# Designing a minibinder for PhnA

The surface this binder covers on PhnA, a protein from Myxococcia, is mostly helical: a tryptophan and a pair of methionines lie among acidic and polar side chains. The binder, 67 residues long, lays two helices across it.

Target sequence: MAKGKDKHNAYQNALQLLGKDLARRAKSKCELSGTPGTLRIFDLEGFGTEPSLDHTLMVCPEVAAHLEHKGLKGAALHYLETAVWSELPVIRRAAVRILEAVDEPWAREAIDNAKMMDANTAEDDEVY

Starting binder sequence: SEEKRKELIKKLERKKEIAKKAKKYLIKMIRKYKKKKVSKEEVEEALRRFLKALKEFIETLIELLKQ

Backbone model:
Amino acid sequence: MAKGKDKHNAYQNALQLLGKDLARRAKSKCELSGTPGTLRIFDLEGFGTEPSLDHTLMVCPEVAAHLEHKGLKGAALHYLETAVWSELPVIRRAAVRILEAVDEPWAREAIDNAKMMDANTAEDDEVY
Amino acid sequence: SEEKRKELIKKLERKKEIAKKAKKYLIKMIRKYKKKKVSKEEVEEALRRFLKALKEFIETLIELLKQ
């Protein structure tokens, strides 16, 4: 009872400590769809990995559901076509996670654009 | 219809934003090419993606103007 609850509480505390930096980065908008409103922290790695800005993002409830592969109706997913062009690797990674559940030509094209952006980001890091 | 027109306006804004981002990427790749940090083929791929995005924006605009 106590040890499992203590680890979960520590994880949640670590997520909340990121909250100020995440809010500043997100500027009160979903980091995938750009939708203003109520946002929550989503951790792409989940429990078991130390929380970090590199794998967490602020999302609206609808996008959080999409990241869990729920509610994947095509008309609601068009924000992904733009999200794969983000300068932030965590946002592109999140977009691809949703796109991989969408078996359509436009989603495959969006994934290809994210891969191109990822390759350029990795080359920039090596050059620096 | 008004619903179709509103959908096309939203689509137009999305296609515009994608084309702007693809153009920004292309300009970055051209600069890297001048510094010999990327290949000709990488610049050509960036150009193709920008041109495709621009074509889609133009097609959407033409469709909107028919409404």

Every structure and binding effect here is a model's prediction, not an experimental finding.

Residues numbered 78 and above belong to the target, and lower numbers to the binder. Each step alters the running best, initially the starting design, and is judged against it.

## The first helix along Trp85 and Asp124

Is the interaction likely to be reinforced by Glu17Ala/Ile18Glu? No, it is predicted to be badly undermined. The binder's Ile18 rests against the target's Glu81 and Trp85. Glutamate keeps the ring contact but brings a negative charge beside Glu81, a plausible cost. Ala17 only grazes Thr82, and Lys32 loses its hydrogen bond to Asn120.

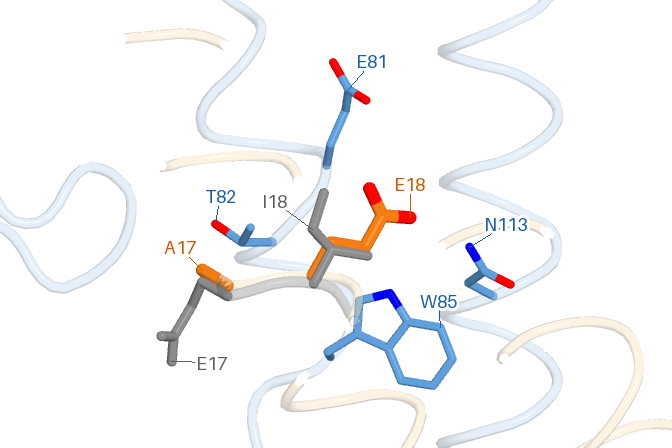
Glu17Ala/Ile18Glu near Glu81, Thr82 and Trp85, with old side chains gray, new ones orange and target residues blue. These views use one predicted model apiece and draw its polar contacts as dashes; only those that persist from model to model count as bonds in the text.

Would Lys21Trp/Lys28Tyr help or hurt? The prediction is that it hurts. Trp21 keeps Trp85 and reaches Tyr128, while Tyr28 trades a salt bridge with Asp124 for hydrogen bonds to that residue and the Asn120 backbone. Lys32 loses its bond to Asn120. The new contacts look generous and do not readily explain the decline.

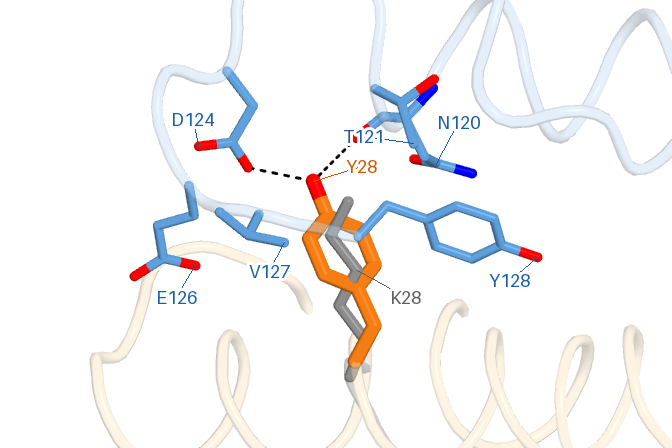
Lys28Tyr beside the target's Asn120, Thr121, Asp124 and Tyr128.

Which way does binding move with Lys15Ala/Lys32Ile? Computed binding stays about level. Lys15 gives up its salt bridge to Glu81, and Lys32 its links to Asn120 and Asp124, while Met29 settles against Asn120. Exposed charge pairs compete with water, which may be why these seem dispensable.

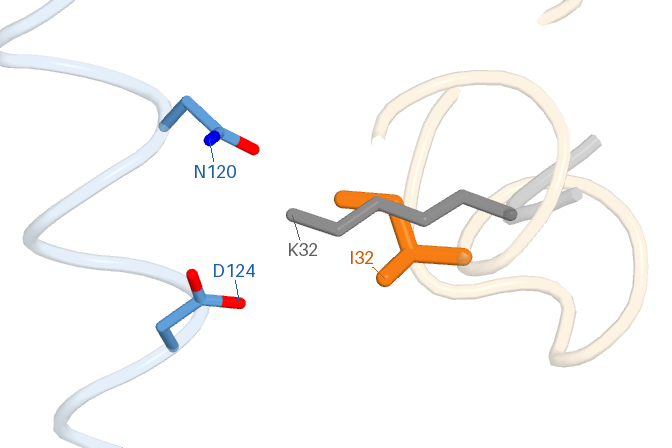
Lys32Ile with the target's Asn120 and Asp124.

Is Lys28Asp/Lys32Arg bad news for binding? No, the predicted news is neutral. Asp28 drops the salt bridge to Asp124, but Arg32 retains its own and bonds to both the side chain and backbone of Asn120. The effects may cancel, or both may be small.

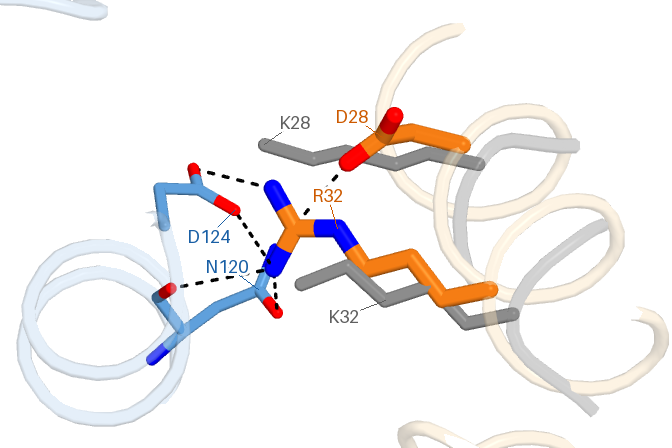
Lys28Asp/Lys32Arg near the target's Asn120 and Asp124.

## Both helices around Trp85

Does Ala22Phe/Glu42Tyr strengthen the interaction? No, it is predicted to be far weaker, and the binder cannot be placed reliably. Ala22 had sat against Trp85, and Glu42, on the second helix, near the like-charged Glu123. Phenylalanine may not fit where a methyl group did, but there are no trustworthy new contacts to check.

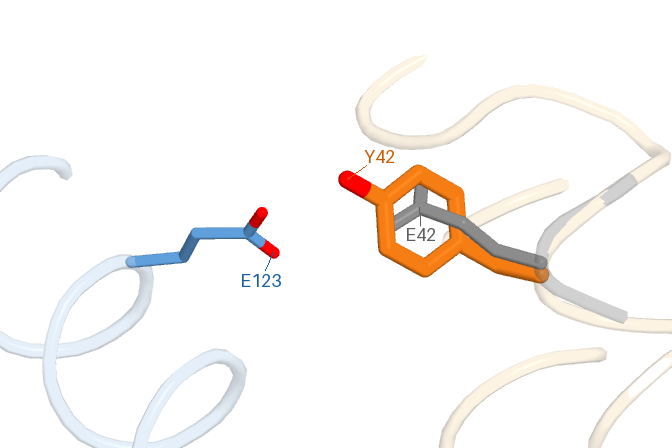
Glu42Tyr near the target's Glu123, with the variant laid onto the earlier design's pose.

Is Ile18Gln/Lys21Leu a help or a hindrance? A hindrance to modelled binding. Leu21 touches Thr82 and Trp85 as lysine did. Gln18 keeps Glu81 but leaves Trp85, and Arg14 loses its salt bridge to Glu81. Glutamine is uncharged, so trouble at position 18 may extend beyond repulsion to the loss of a nonpolar side chain.

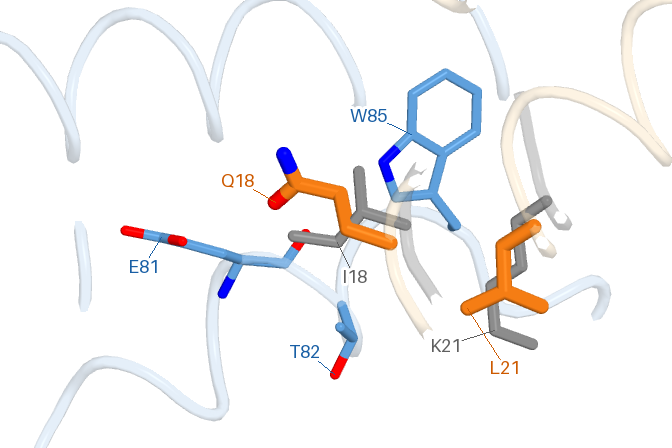
Ile18Gln/Lys21Leu beside the target's Glu81, Thr82 and Trp85.

In which direction does Arg14Ala/Glu42Leu take binding? Steeply downward, in the prediction. Arg14 lies against His78 and pairs with Glu81; alanine does neither and merely brushes Thr82. Leu42 removes the like charge near Glu123 but scarcely reaches Asn120, to which Lys32 no longer bonds. Losing the long side chain at 14 is a reasonable suspect, though it is not isolated.

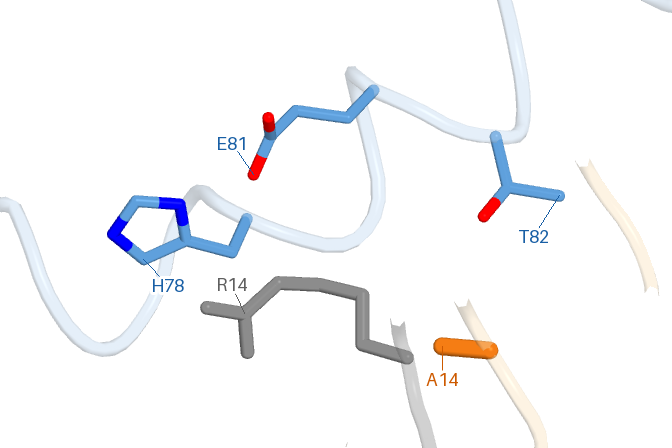
Arg14Ala with the target's His78, Glu81 and Thr82.

Should we worry about Lys21Leu/Tyr25Phe? No, predicted binding rises, and this becomes the running best. Leu21 lies on Trp85, without lysine's contact to Thr82. Phe25 keeps tyrosine's neighbours: Trp85, Met116, Met117 and Asn120. Shedding a charge and a hydroxyl may make this largely nonpolar patch easier to shield from water.

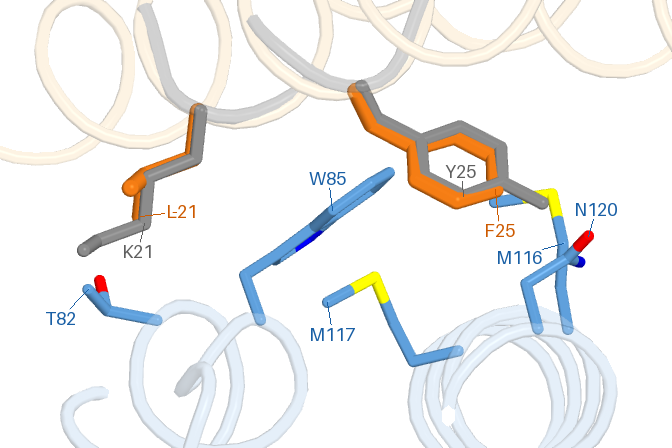
Lys21Leu/Tyr25Phe against the target's Trp85, Met116, Met117 and Asn120.

Is Lys10Glu/Leu21Lys likely to reinforce the interaction? No, it likely leaves it as it is. Position 10 makes no lasting contact either way, and the restored Lys21 touches Thr82 and Trp85. This points to Phe25 as the main source of the previous gain, provided Glu10 is not masking a loss.

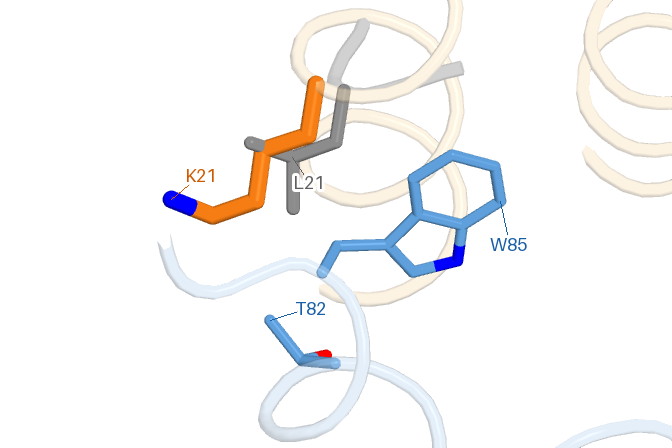
Leu21Lys beside the target's Thr82 and Trp85.

Would Ile18Glu/Lys37Asp help or hurt? It is expected to hurt. Glu18 gains a hydrogen bond and packing with Trp85, yet again faces the negative Glu81. In the binder's loop, Asp37 still grazes Glu123 but no longer Val127. Both substitutions add acid near an acidic surface, a likely handicap.

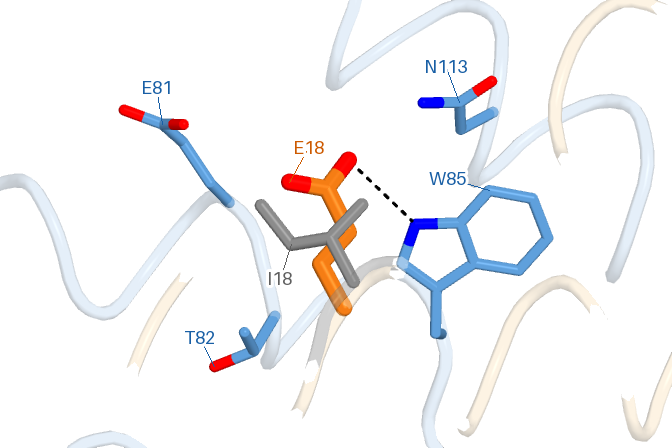
Ile18Glu near the target's Glu81, Thr82 and Trp85.

Where does Lys28Glu/Lys32Phe send binding? Downward, as modelled. Glu28 exchanges the Asp124 salt bridge for a place near the like-charged Glu87. Phe32 leans on Asp124, losing both its salt bridge and the bond to the Asn120 backbone. Each lysine was replaceable in earlier steps, so losing both together, or the new repulsion, may be the cost.

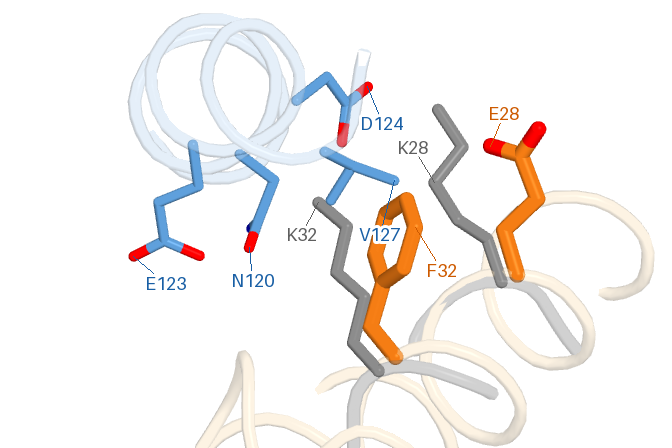
Lys28Glu/Lys32Phe near the target's Asn120, Glu123 and Asp124.

Is Leu21Lys/Ala22Ile bad news? Yes, predicted binding suffers. Lys21 regains Thr82 and Ile22 still meets Trp85, but Arg14 loses its salt bridge to Glu81. Since Lys21 was tolerated earlier, suspicion falls on the branched isoleucine, which may disturb how the helix sits.

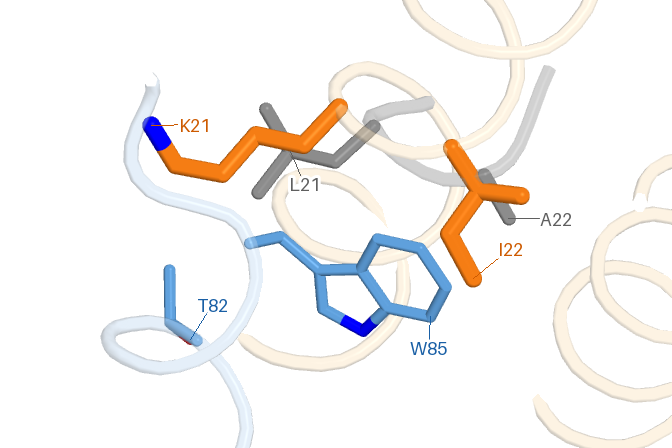
Leu21Lys/Ala22Ile against the target's Thr82 and Trp85.

## The second helix and the Asp112 to Met116 stretch

Will Arg14Leu/Arg49Ile tighten the interaction? No, the prediction hardly changes. Leu14 keeps His78, although both it and Lys15 now lack salt bridges to Glu81. Ile49 swaps hydrogen bonds to the Asp112 backbone and Asn113 for nonpolar contact with Trp85, retaining Met116. Set beside the alanine variant, this suggests that reaching His78 matters more at 14 than charge.

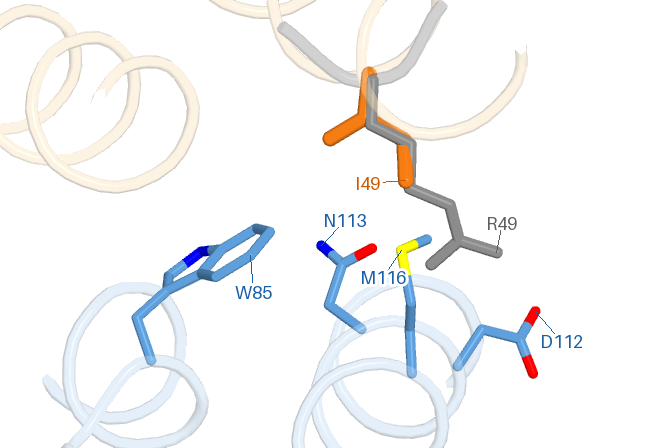
Arg49Ile among the target's Trp85, Asp112, Asn113 and Met116.

Does Glu42Asn/Arg49Lys help or hurt? It helps predicted binding, and the pair is carried into the running best. Where arginine bonded to the Asp112 backbone, Lys49 forms a salt bridge with the side chain, keeping Asn113 and Met116. Asn42 only skims Asn120, as glutamate did, but removes a negative charge. Glu45 now touches Met116, though near the like-charged Asp112. Either substitution could supply the gain.

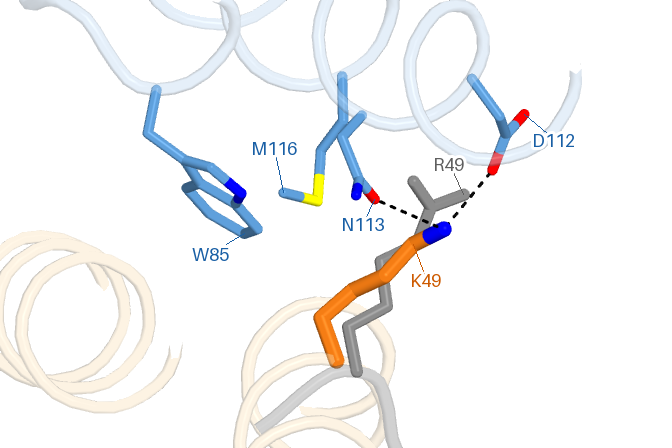
Arg49Lys with the target's Asp112, Asn113 and Met116.

## The flanks and middle of the interface

Which way does Lys28Arg/Lys35Gln shift binding? Sharply downward in the model. Neither lysine holds a lasting contact in the running best, nor does Gln35. Arg28 pairs with Glu81 and Glu109, but the binder has moved to a different pose. Those salt bridges belong to another arrangement and do not add to the existing interface.

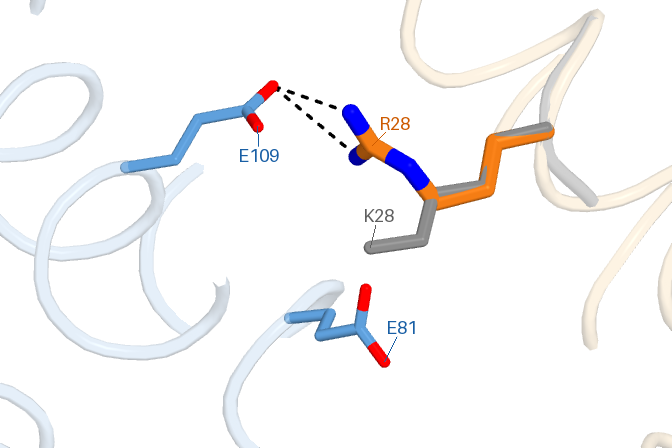
Lys28Arg with the target's Glu81 and Glu109, the old binder laid onto the new pose.

Is there harm in Ala22Leu/Phe25Tyr? Yes, computed binding suffers greatly. Both positions keep their partners, including Trp85, but Lys15 loses its salt bridge to Glu81, and Lys49 and Lys52 lose packing against Asn113 and Glu109. Extra bulk at 22 may unsettle both helices, and the returning hydroxyl may add to the cost.

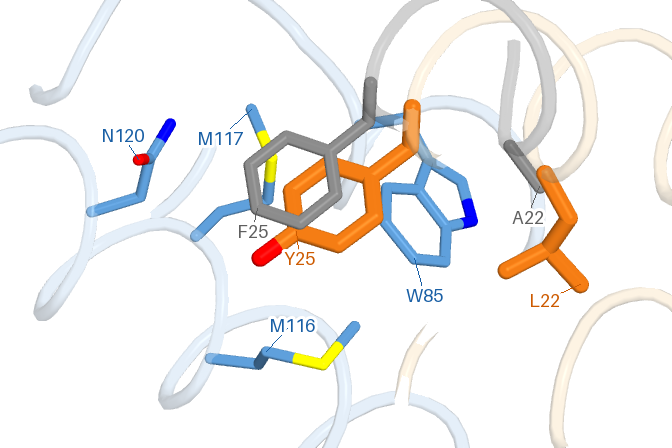
Ala22Leu/Phe25Tyr against the target's Trp85, Met116, Met117 and Asn120.

Is the interaction reinforced by Asn42Asp/Ala53Leu? No, it is likely undermined. Asp42 loses the faint touch on Asn120 and restores a negative charge. Leu53 reaches Trp85, which alanine did not. The charge or crowding near the ring could be responsible; the contacts do not decide it.

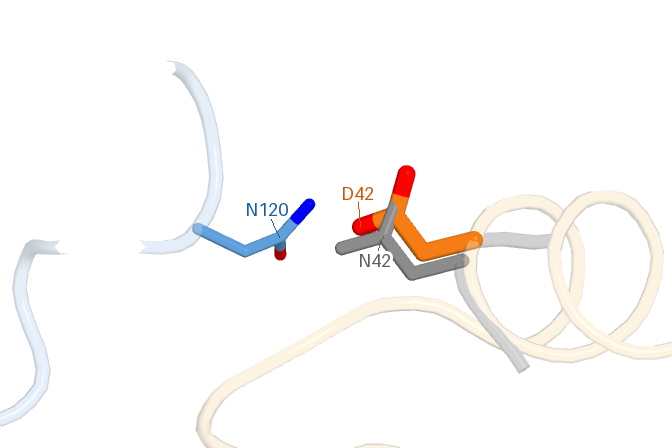
Asn42Asp near the target's Asn120.

## What the PhnA surface asks of a binder

The best design overall carries Lys21Leu/Tyr25Phe/Glu42Asn/Arg49Lys. It is predicted to bind far better than the start, with a confidently modelled interface.

Final binder sequence: SEEKRKELIKKLERKKEIAKLAKKFLIKMIRKYKKKKVSKENVEEALRKFLKALKEFIETLIELLKQ

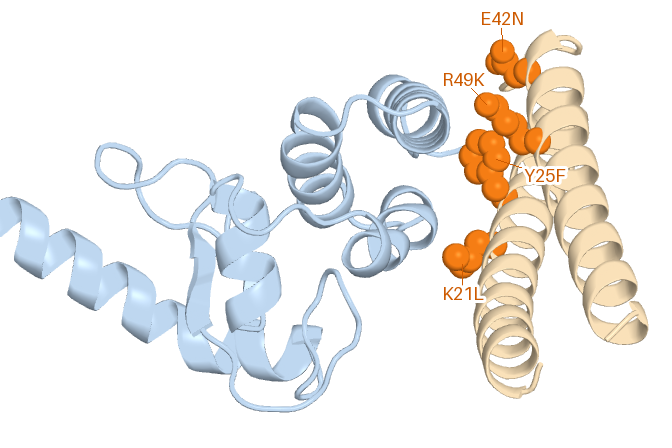
The final complex, with the target pale blue, the binder pale orange and side chains that differ from the start as orange spheres.

Substitutions came in pairs, so advice on single positions remains inference. The predictions favor a snug, nonpolar centre: the binder's Phe25 on the target's Trp85, Met116, Met117 and Asn120, a small alanine at 22, and isoleucine at 18. Position 21 accepts leucine or lysine.

Around that centre, they favor a side chain at 14 long enough to reach His78, neutral asparagine at 42, and lysine at 49 to pair with Asp112. The binder's Lys52 also pairs with Glu109, though it was never varied. The salt bridges from 15 and 32 appear more negotiable.

They disfavor enlarging position 22, making 18 polar, placing new acids beside the target's Glu81 or Glu87, and arginine at 28, which came with a shifted pose. Large aromatics on the flanks also accompany weaker predicted binding, even when they add contacts.